Designing a nanobody against a plant glutaredoxin domain

The target is a glutaredoxin domain-containing protein from Pentapetalae, a group of flowering plants.

Target sequence: MDTLRPLVDEKPVVIFSKNSTDPVSHSMKHLFISYGANPIVYELNELSNRQEVENALGTMGHVPSVPAIFIGGNFIGGANDVISLQVRGELAQRLIDARAIWVWNGDR

Starting nanobody: QVQLQESGGGLVQPGGSLRLSCAASGSSISGYIVGWYRQPPGKQREWVATILESGAPFYADSVKGRFAISRDNAKNTVYLQMNDLKPEDTAVYYCNALGVDDLSWGQGTQVTVSS

Here is the predicted structure of the unmutated complex.
Amino acid sequence: MDTLRPLVDEKPVVIFSKNSTDPVSHSMKHLFISYGANPIVYELNELSNRQEVENALGTMGHVPSVPAIFIGGNFIGGANDVISLQVRGELAQRLIDARAIWVWNGDR
Amino acid sequence: QVQLQESGGGLVQPGGSLRLSCAASGSSISGYIVGWYRQPPGKQREWVATILESGAPFYADSVKGRFAISRDNAKNTVYLQMNDLKPEDTAVYYCNALGVDDLSWGQGTQVTVSS
């Protein structure tokens, strides 16, 4: 996690992708944009510390694959995990809590 | 599990139009994010367009303004309307569907744009 911390804290939504042509990562980026978020995408094939990042992602408790997605500095999982949140109606609140999007709720 | 079959490809002159279909079976497409991808001869597969389950569309810069993706959940089908076709659009076009527990690909349909 120490290796990942600077990367996952840079923006409220962070996506690690295999490369620029990965279809699943494109779908995830567009999903977040549709909520008004501005995801940052790190392409593993272009990182100078690729092996360290891949090793850190691998220690996140499961067999992690790309895309690997963080919201508010917290590991959400892969594309399946993000889509599950969306289907349950929970994704918007995660993005609000991470300050990735803004909603006027009134201050009362 | 969803199964996908593309159709609507063919030979067309530059400036012409085609409509591709991505027909789903086995389950409803309504919960899926659907994308169109293409593989030009001798090149890597590249992203063309995406339609979210909400209906929100996204396009690669190279096709913006010429292509339109849409979904018809009642017909269990996603469409790619391709207008003002150019020789550079020549490729095998594939659709995919990404859901909670699966990712499915169609088998592809050939689009050839030549004078």

The site is a helical surface formed by target residues between P23 and S34 and between A79 and Q86. Numbering is sequential along each chain, not by an antibody scheme. All structures and binding outcomes here are computed, and none has been checked by experiment. Each variant is made from, and compared with, the best design so far, called the incumbent.

1. Problem: The binder's L98, in CDR3, rests against target I83. What follows from L to V at position 98? Solution: Predicted binding is reduced, and no reliable pose emerges. The shorter valine may fail to reach the hydrophobic surface that leucine covers.

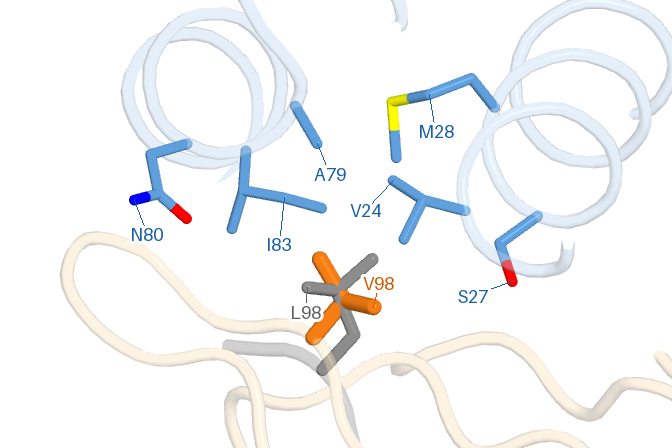
L to V at position 98 near target V24, A79 and I83, with the old side chain gray, the new one orange and target residues blue. In every panel, a dashed line is a polar contact in that particular model; only those that persist from model to model count as bonds in the text.

2. Problem: T50, in the binder's CDR2, grazes target H30. How does T to V at position 50 fare? Solution: The variant ranks worse and cannot be placed with confidence. Valine has threonine's shape without its hydroxyl, so that polar group may matter.

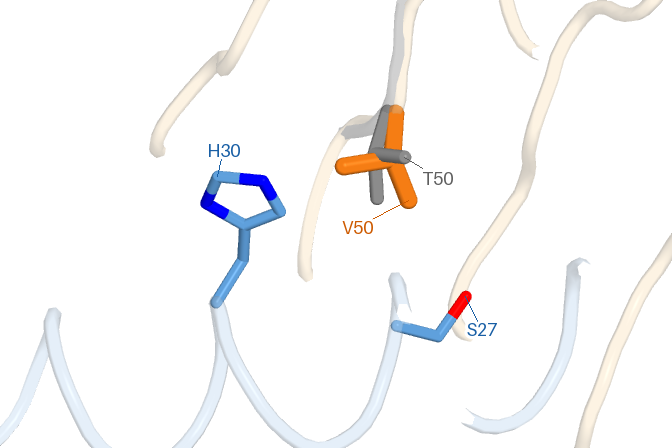
T to V at position 50, with target S27 and H30.

3. Problem: In CDR3, V100 touches target I83 and hydrogen-bonds through its backbone to target N80, while D101 has no steady contact. What do V to P at position 100 and D to A at position 101 do together? Solution: Predicted binding is improved, and this becomes the incumbent. P100 keeps I83 but lacks the backbone bond, and A101 brushes N80. The binder's G99 backbone now bonds to N80, its L98 reaches target A79, and its I33 meets target L31. The loop may be better seated, though neither replacement can be credited alone.

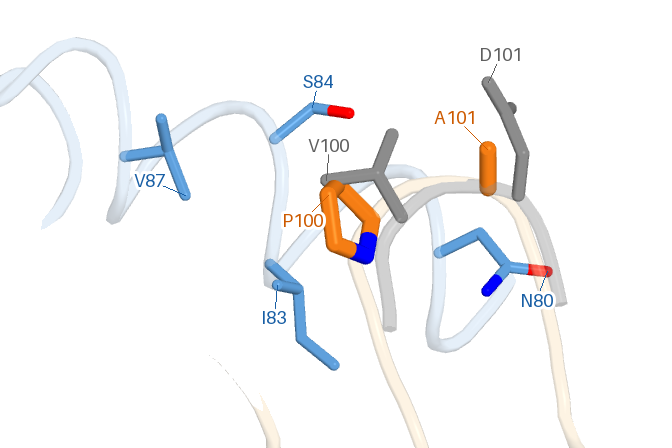
V to P at position 100 and D to A at position 101, with target N80, I83 and S84.

4. Problem: Binder N96 lightly touches target P23, and G99 makes its backbone bond to target N80. What of N to D at position 96 with G to D at position 99? Solution: The pair is predicted to be strongly deleterious, leaving no dependable pose. Burying charge or losing glycine's backbone freedom could be responsible.

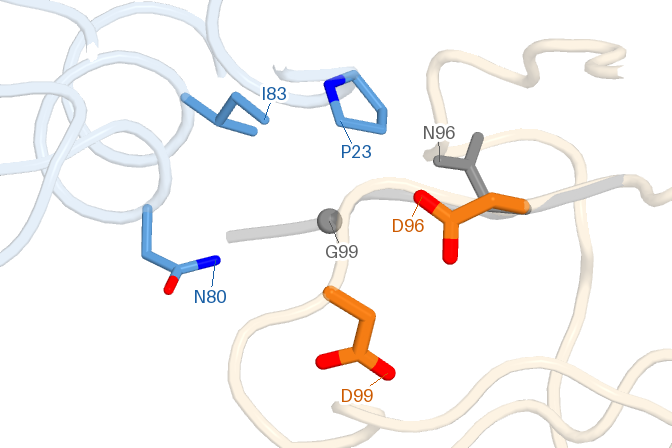
N to D at position 96 and G to D at position 99, laid onto the earlier pose, with target P23, N80 and I83.

5. Problem: L103, in CDR3, lies against target V24. Does L to I at position 103 matter? Solution: It underperforms in silico. Isoleucine still touches V24, so the contacts leave the difference unexplained.

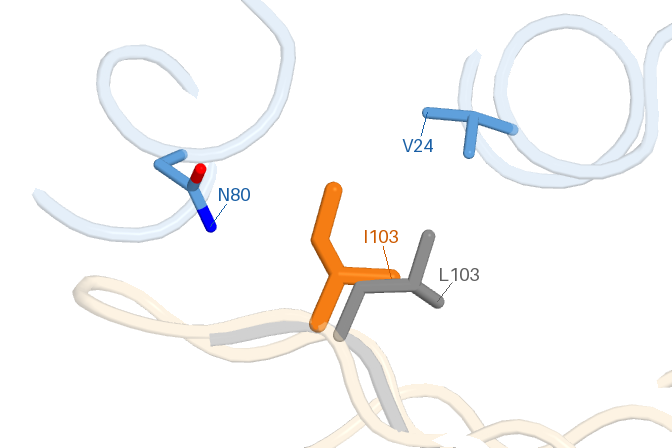
L to I at position 103, with target V24 and N80.

6. Problem: F58, in CDR2, covers the target's H30 and I33. What happens with F to Q at position 58? Solution: Predicted binding is greatly reduced, and the pose becomes uncertain. A flexible, polar amide is probably a poor substitute for a flat ring against histidine and isoleucine.

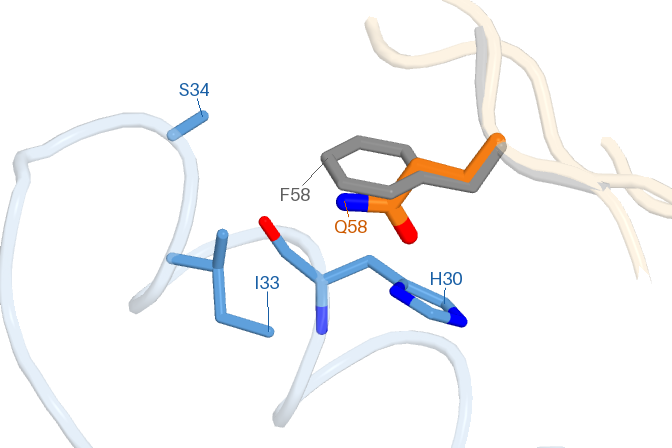
F to Q at position 58, laid onto the earlier pose, with target H30, I33 and S34.

7. Problem: Binder P100 sits against target I83. How does P to W at position 100 compare? Solution: It ranks far worse, with no trustworthy placement. Tryptophan adds bulk and removes proline's backbone constraint, and either could unsettle the loop.

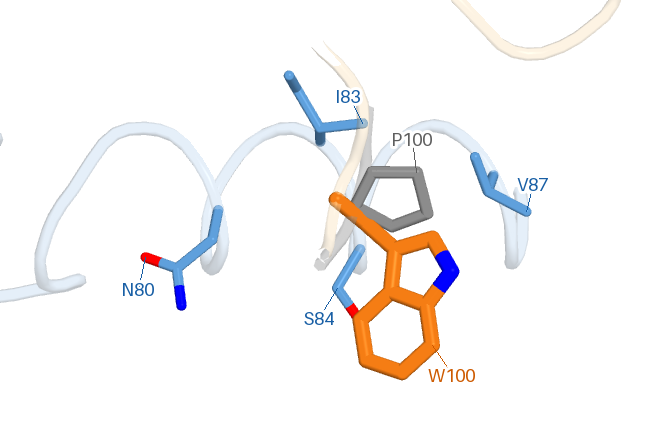
P to W at position 100, with target N80, I83, S84 and V87.

8. Problem: Binder A101 just reaches target N80. What does A to W at position 101 bring? Solution: The variant is predicted to bind more weakly. The indole finds no steady partner, suggesting that its bulk adds nothing useful here.

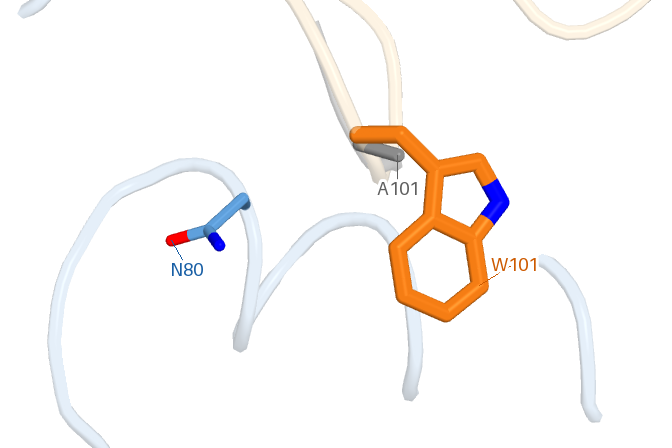
A to W at position 101, with target N80.

9. Problem: Binder L103 contacts target V24. What about L to F at position 103? Solution: This variant outperforms the incumbent in silico and takes its place. F103 touches both P23 and V24 of the target, and the binder's I33 gains target S27. A broad ring plausibly covers this nonpolar patch better than leucine or isoleucine.

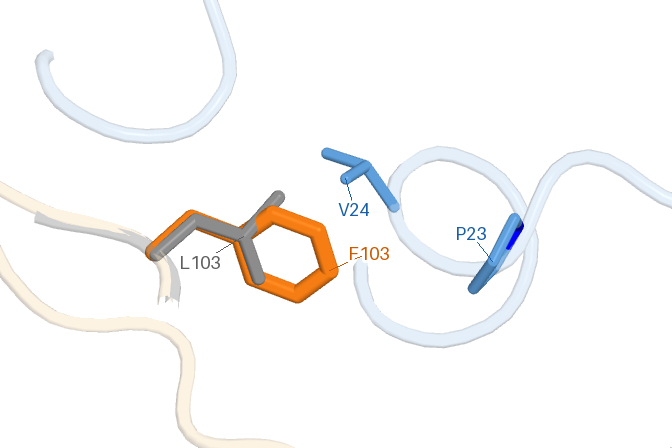
L to F at position 103, with target P23 and V24.

10. Problem: S54, in CDR2, has no lasting target contact. What comes of S to Y at position 54? Solution: Predicted binding is sharply reduced. Tyrosine only skims target Q86, while binder F58 gains target S34 and binder I33 loses target S27. The large ring may shift the binder, although these changes hardly explain so large a loss.

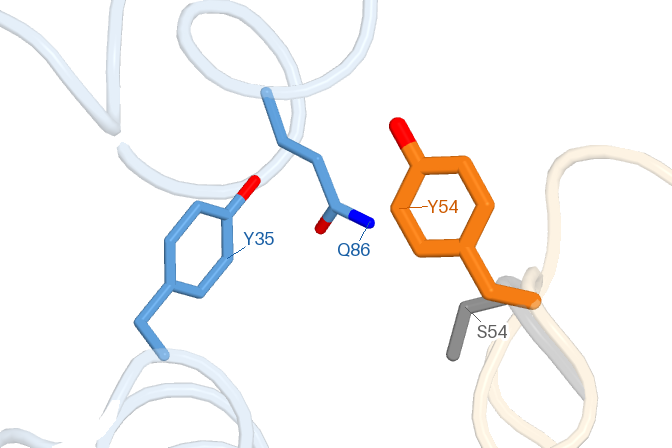
S to Y at position 54, with target Y35 and Q86.

11. Problem: E53, in CDR2, makes only marginal contact with target Q86 in the incumbent. How does E to T at position 53 do? Solution: The replacement is predicted to be beneficial and is carried forward. T53 hydrogen-bonds to Q86. The gain could come from that bond or from shedding a long, charged side chain.

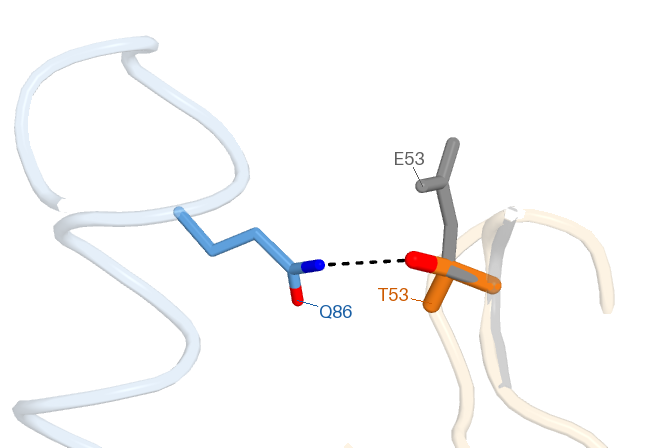
E to T at position 53, with target Q86.

12. Problem: Binder L98 now nestles among target V24, A79 and I83. What is the effect of L to F at position 98? Solution: The variant underperforms badly in silico, and no convincing pose is found. The rigid ring probably does not fit the space that leucine occupies.

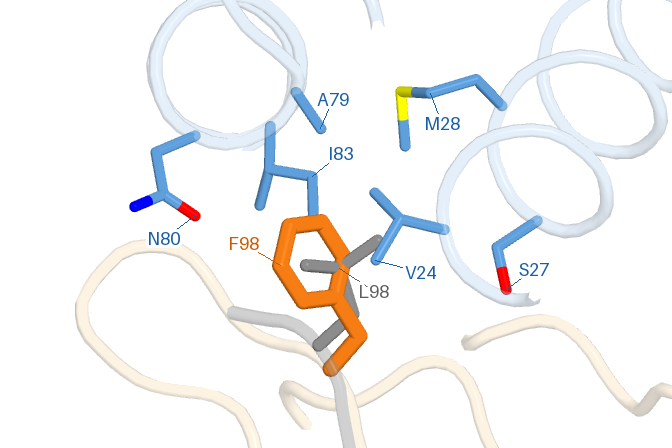
L to F at position 98, with target V24, A79 and I83.

13. Problem: Binder T53 hydrogen-bonds to target Q86. What follows from T to G at position 53? Solution: Predicted binding is essentially unchanged, and the incumbent stays. Glycine makes no steady contact, so the bond appears dispensable. Threonine's earlier advantage more likely came from removing glutamate.

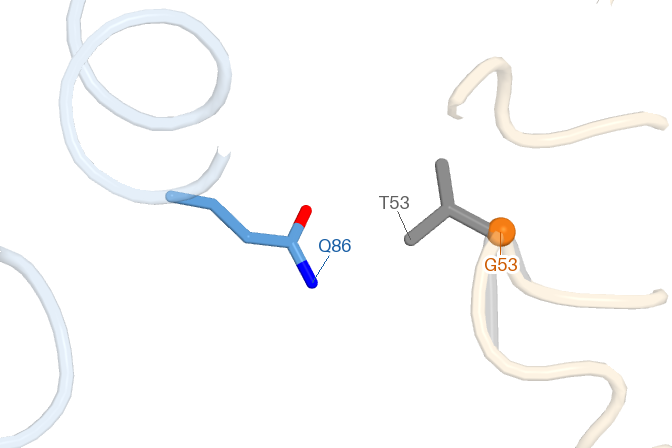
T to G at position 53, with target Q86.

14. Problem: Binder L98 touches target V24, A79 and I83. How does L to I at position 98 rank? Solution: It ranks far worse. Isoleucine keeps V24 and I83 but loses A79. Taken with valine and phenylalanine, this suggests that the site selects leucine's particular shape, with its branch farther from the backbone, beyond hydrophobicity alone.

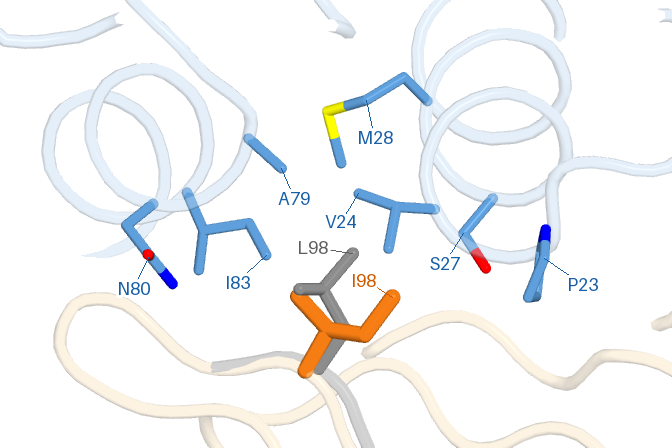
L to I at position 98, with target V24, A79 and I83.

15. Problem: Binder P100 now lies across target I83 and S84. What does P to Q at position 100 do? Solution: Weaker binding is predicted. Glutamine keeps both contacts, but the backbone bond that binder D102 makes to target N80 in the incumbent disappears. Proline may hold the loop in a shape that presents its neighbors to N80.

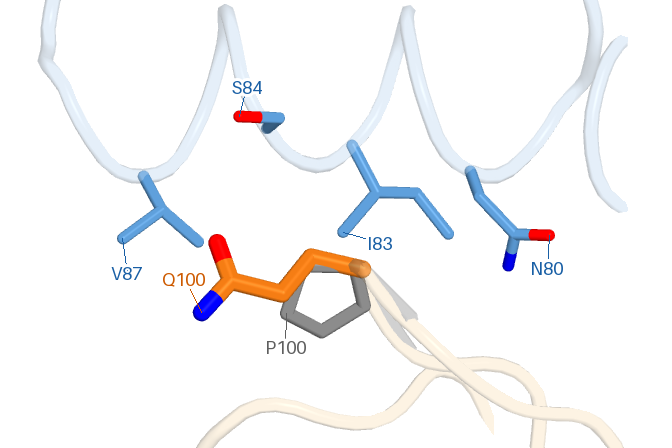
P to Q at position 100, with target N80, I83 and S84.

16. Problem: L52, in CDR2, leans on target H30 and L31. What results from L to Y at position 52? Solution: The variant is predicted to bind much more weakly. Tyrosine keeps those contacts and hydrogen-bonds to the target backbone at S27 and L31. Binder F58 gains target S34, but D102 loses its bond to target N80. Accommodating the ring may displace the binder at a cost the new bonds cannot repay.

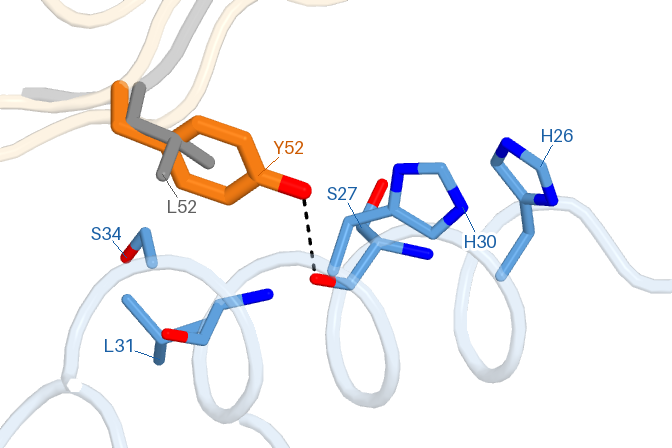
L to Y at position 52, with target S27, H30 and L31.

17. Problem: The binder's I33, in CDR1, bridges target L31 and I83, and its P100 touches target I83 and S84. What of I to P at position 33 with P to D at position 100? Solution: The combination is predicted to be highly deleterious and yields no reliable pose. Proline could distort CDR1, and aspartate would put charge beside hydrophobic I83, but their effects cannot be separated.

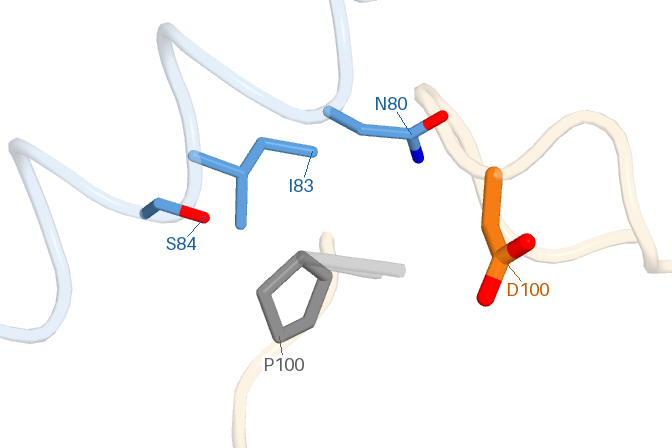
P to D at position 100, laid onto the earlier pose, with target N80, I83 and S84.

The best design is variant 11, which carries E to T at position 53, V to P at position 100, D to A at position 101 and L to F at position 103. It ranks far better than the start, and its predicted interface is confident.

Final sequence: QVQLQESGGGLVQPGGSLRLSCAASGSSISGYIVGWYRQPPGKQREWVATILTSGAPFYADSVKGRFAISRDNAKNTVYLQMNDLKPEDTAVYYCNALGPADFSWGQGTQVTVSS

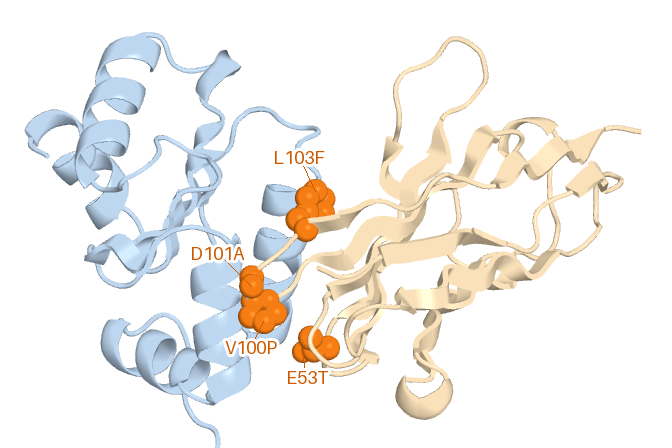
The final complex, with the target pale blue, the binder pale orange and side chains that differ from the start as orange spheres.

For this target, the predictions favor closely fitted nonpolar side chains. In CDR3, that means leucine at 98 among target V24, A79 and I83, proline at 100 against I83 and S84, and phenylalanine at 103 against V24. The backbones of binder G99 and D102 supply hydrogen bonds to target N80.

Elsewhere, the favored design keeps binder I33 against target L31 and I83, leucine at 52 against H30 and L31, and an aromatic ring at 58 against the target's H30 and I33. Framework Y37 and W105 contact target P23, and W47 contacts H26 and H30, though none of these is varied. Threonine is preferred to valine at binder position 50, and a small, uncharged residue appears sufficient at 53.

The predictions disfavor large aromatics at binder positions 52, 54, 98, 100 and 101, valine or isoleucine at 98, isoleucine at 103, and glutamine at 58 or 100. They also disfavor paired aspartates at 96 and 99, and proline at 33 combined with aspartate at 100. In these models, shape and loop geometry seem to count for more than added side-chain hydrogen bonds.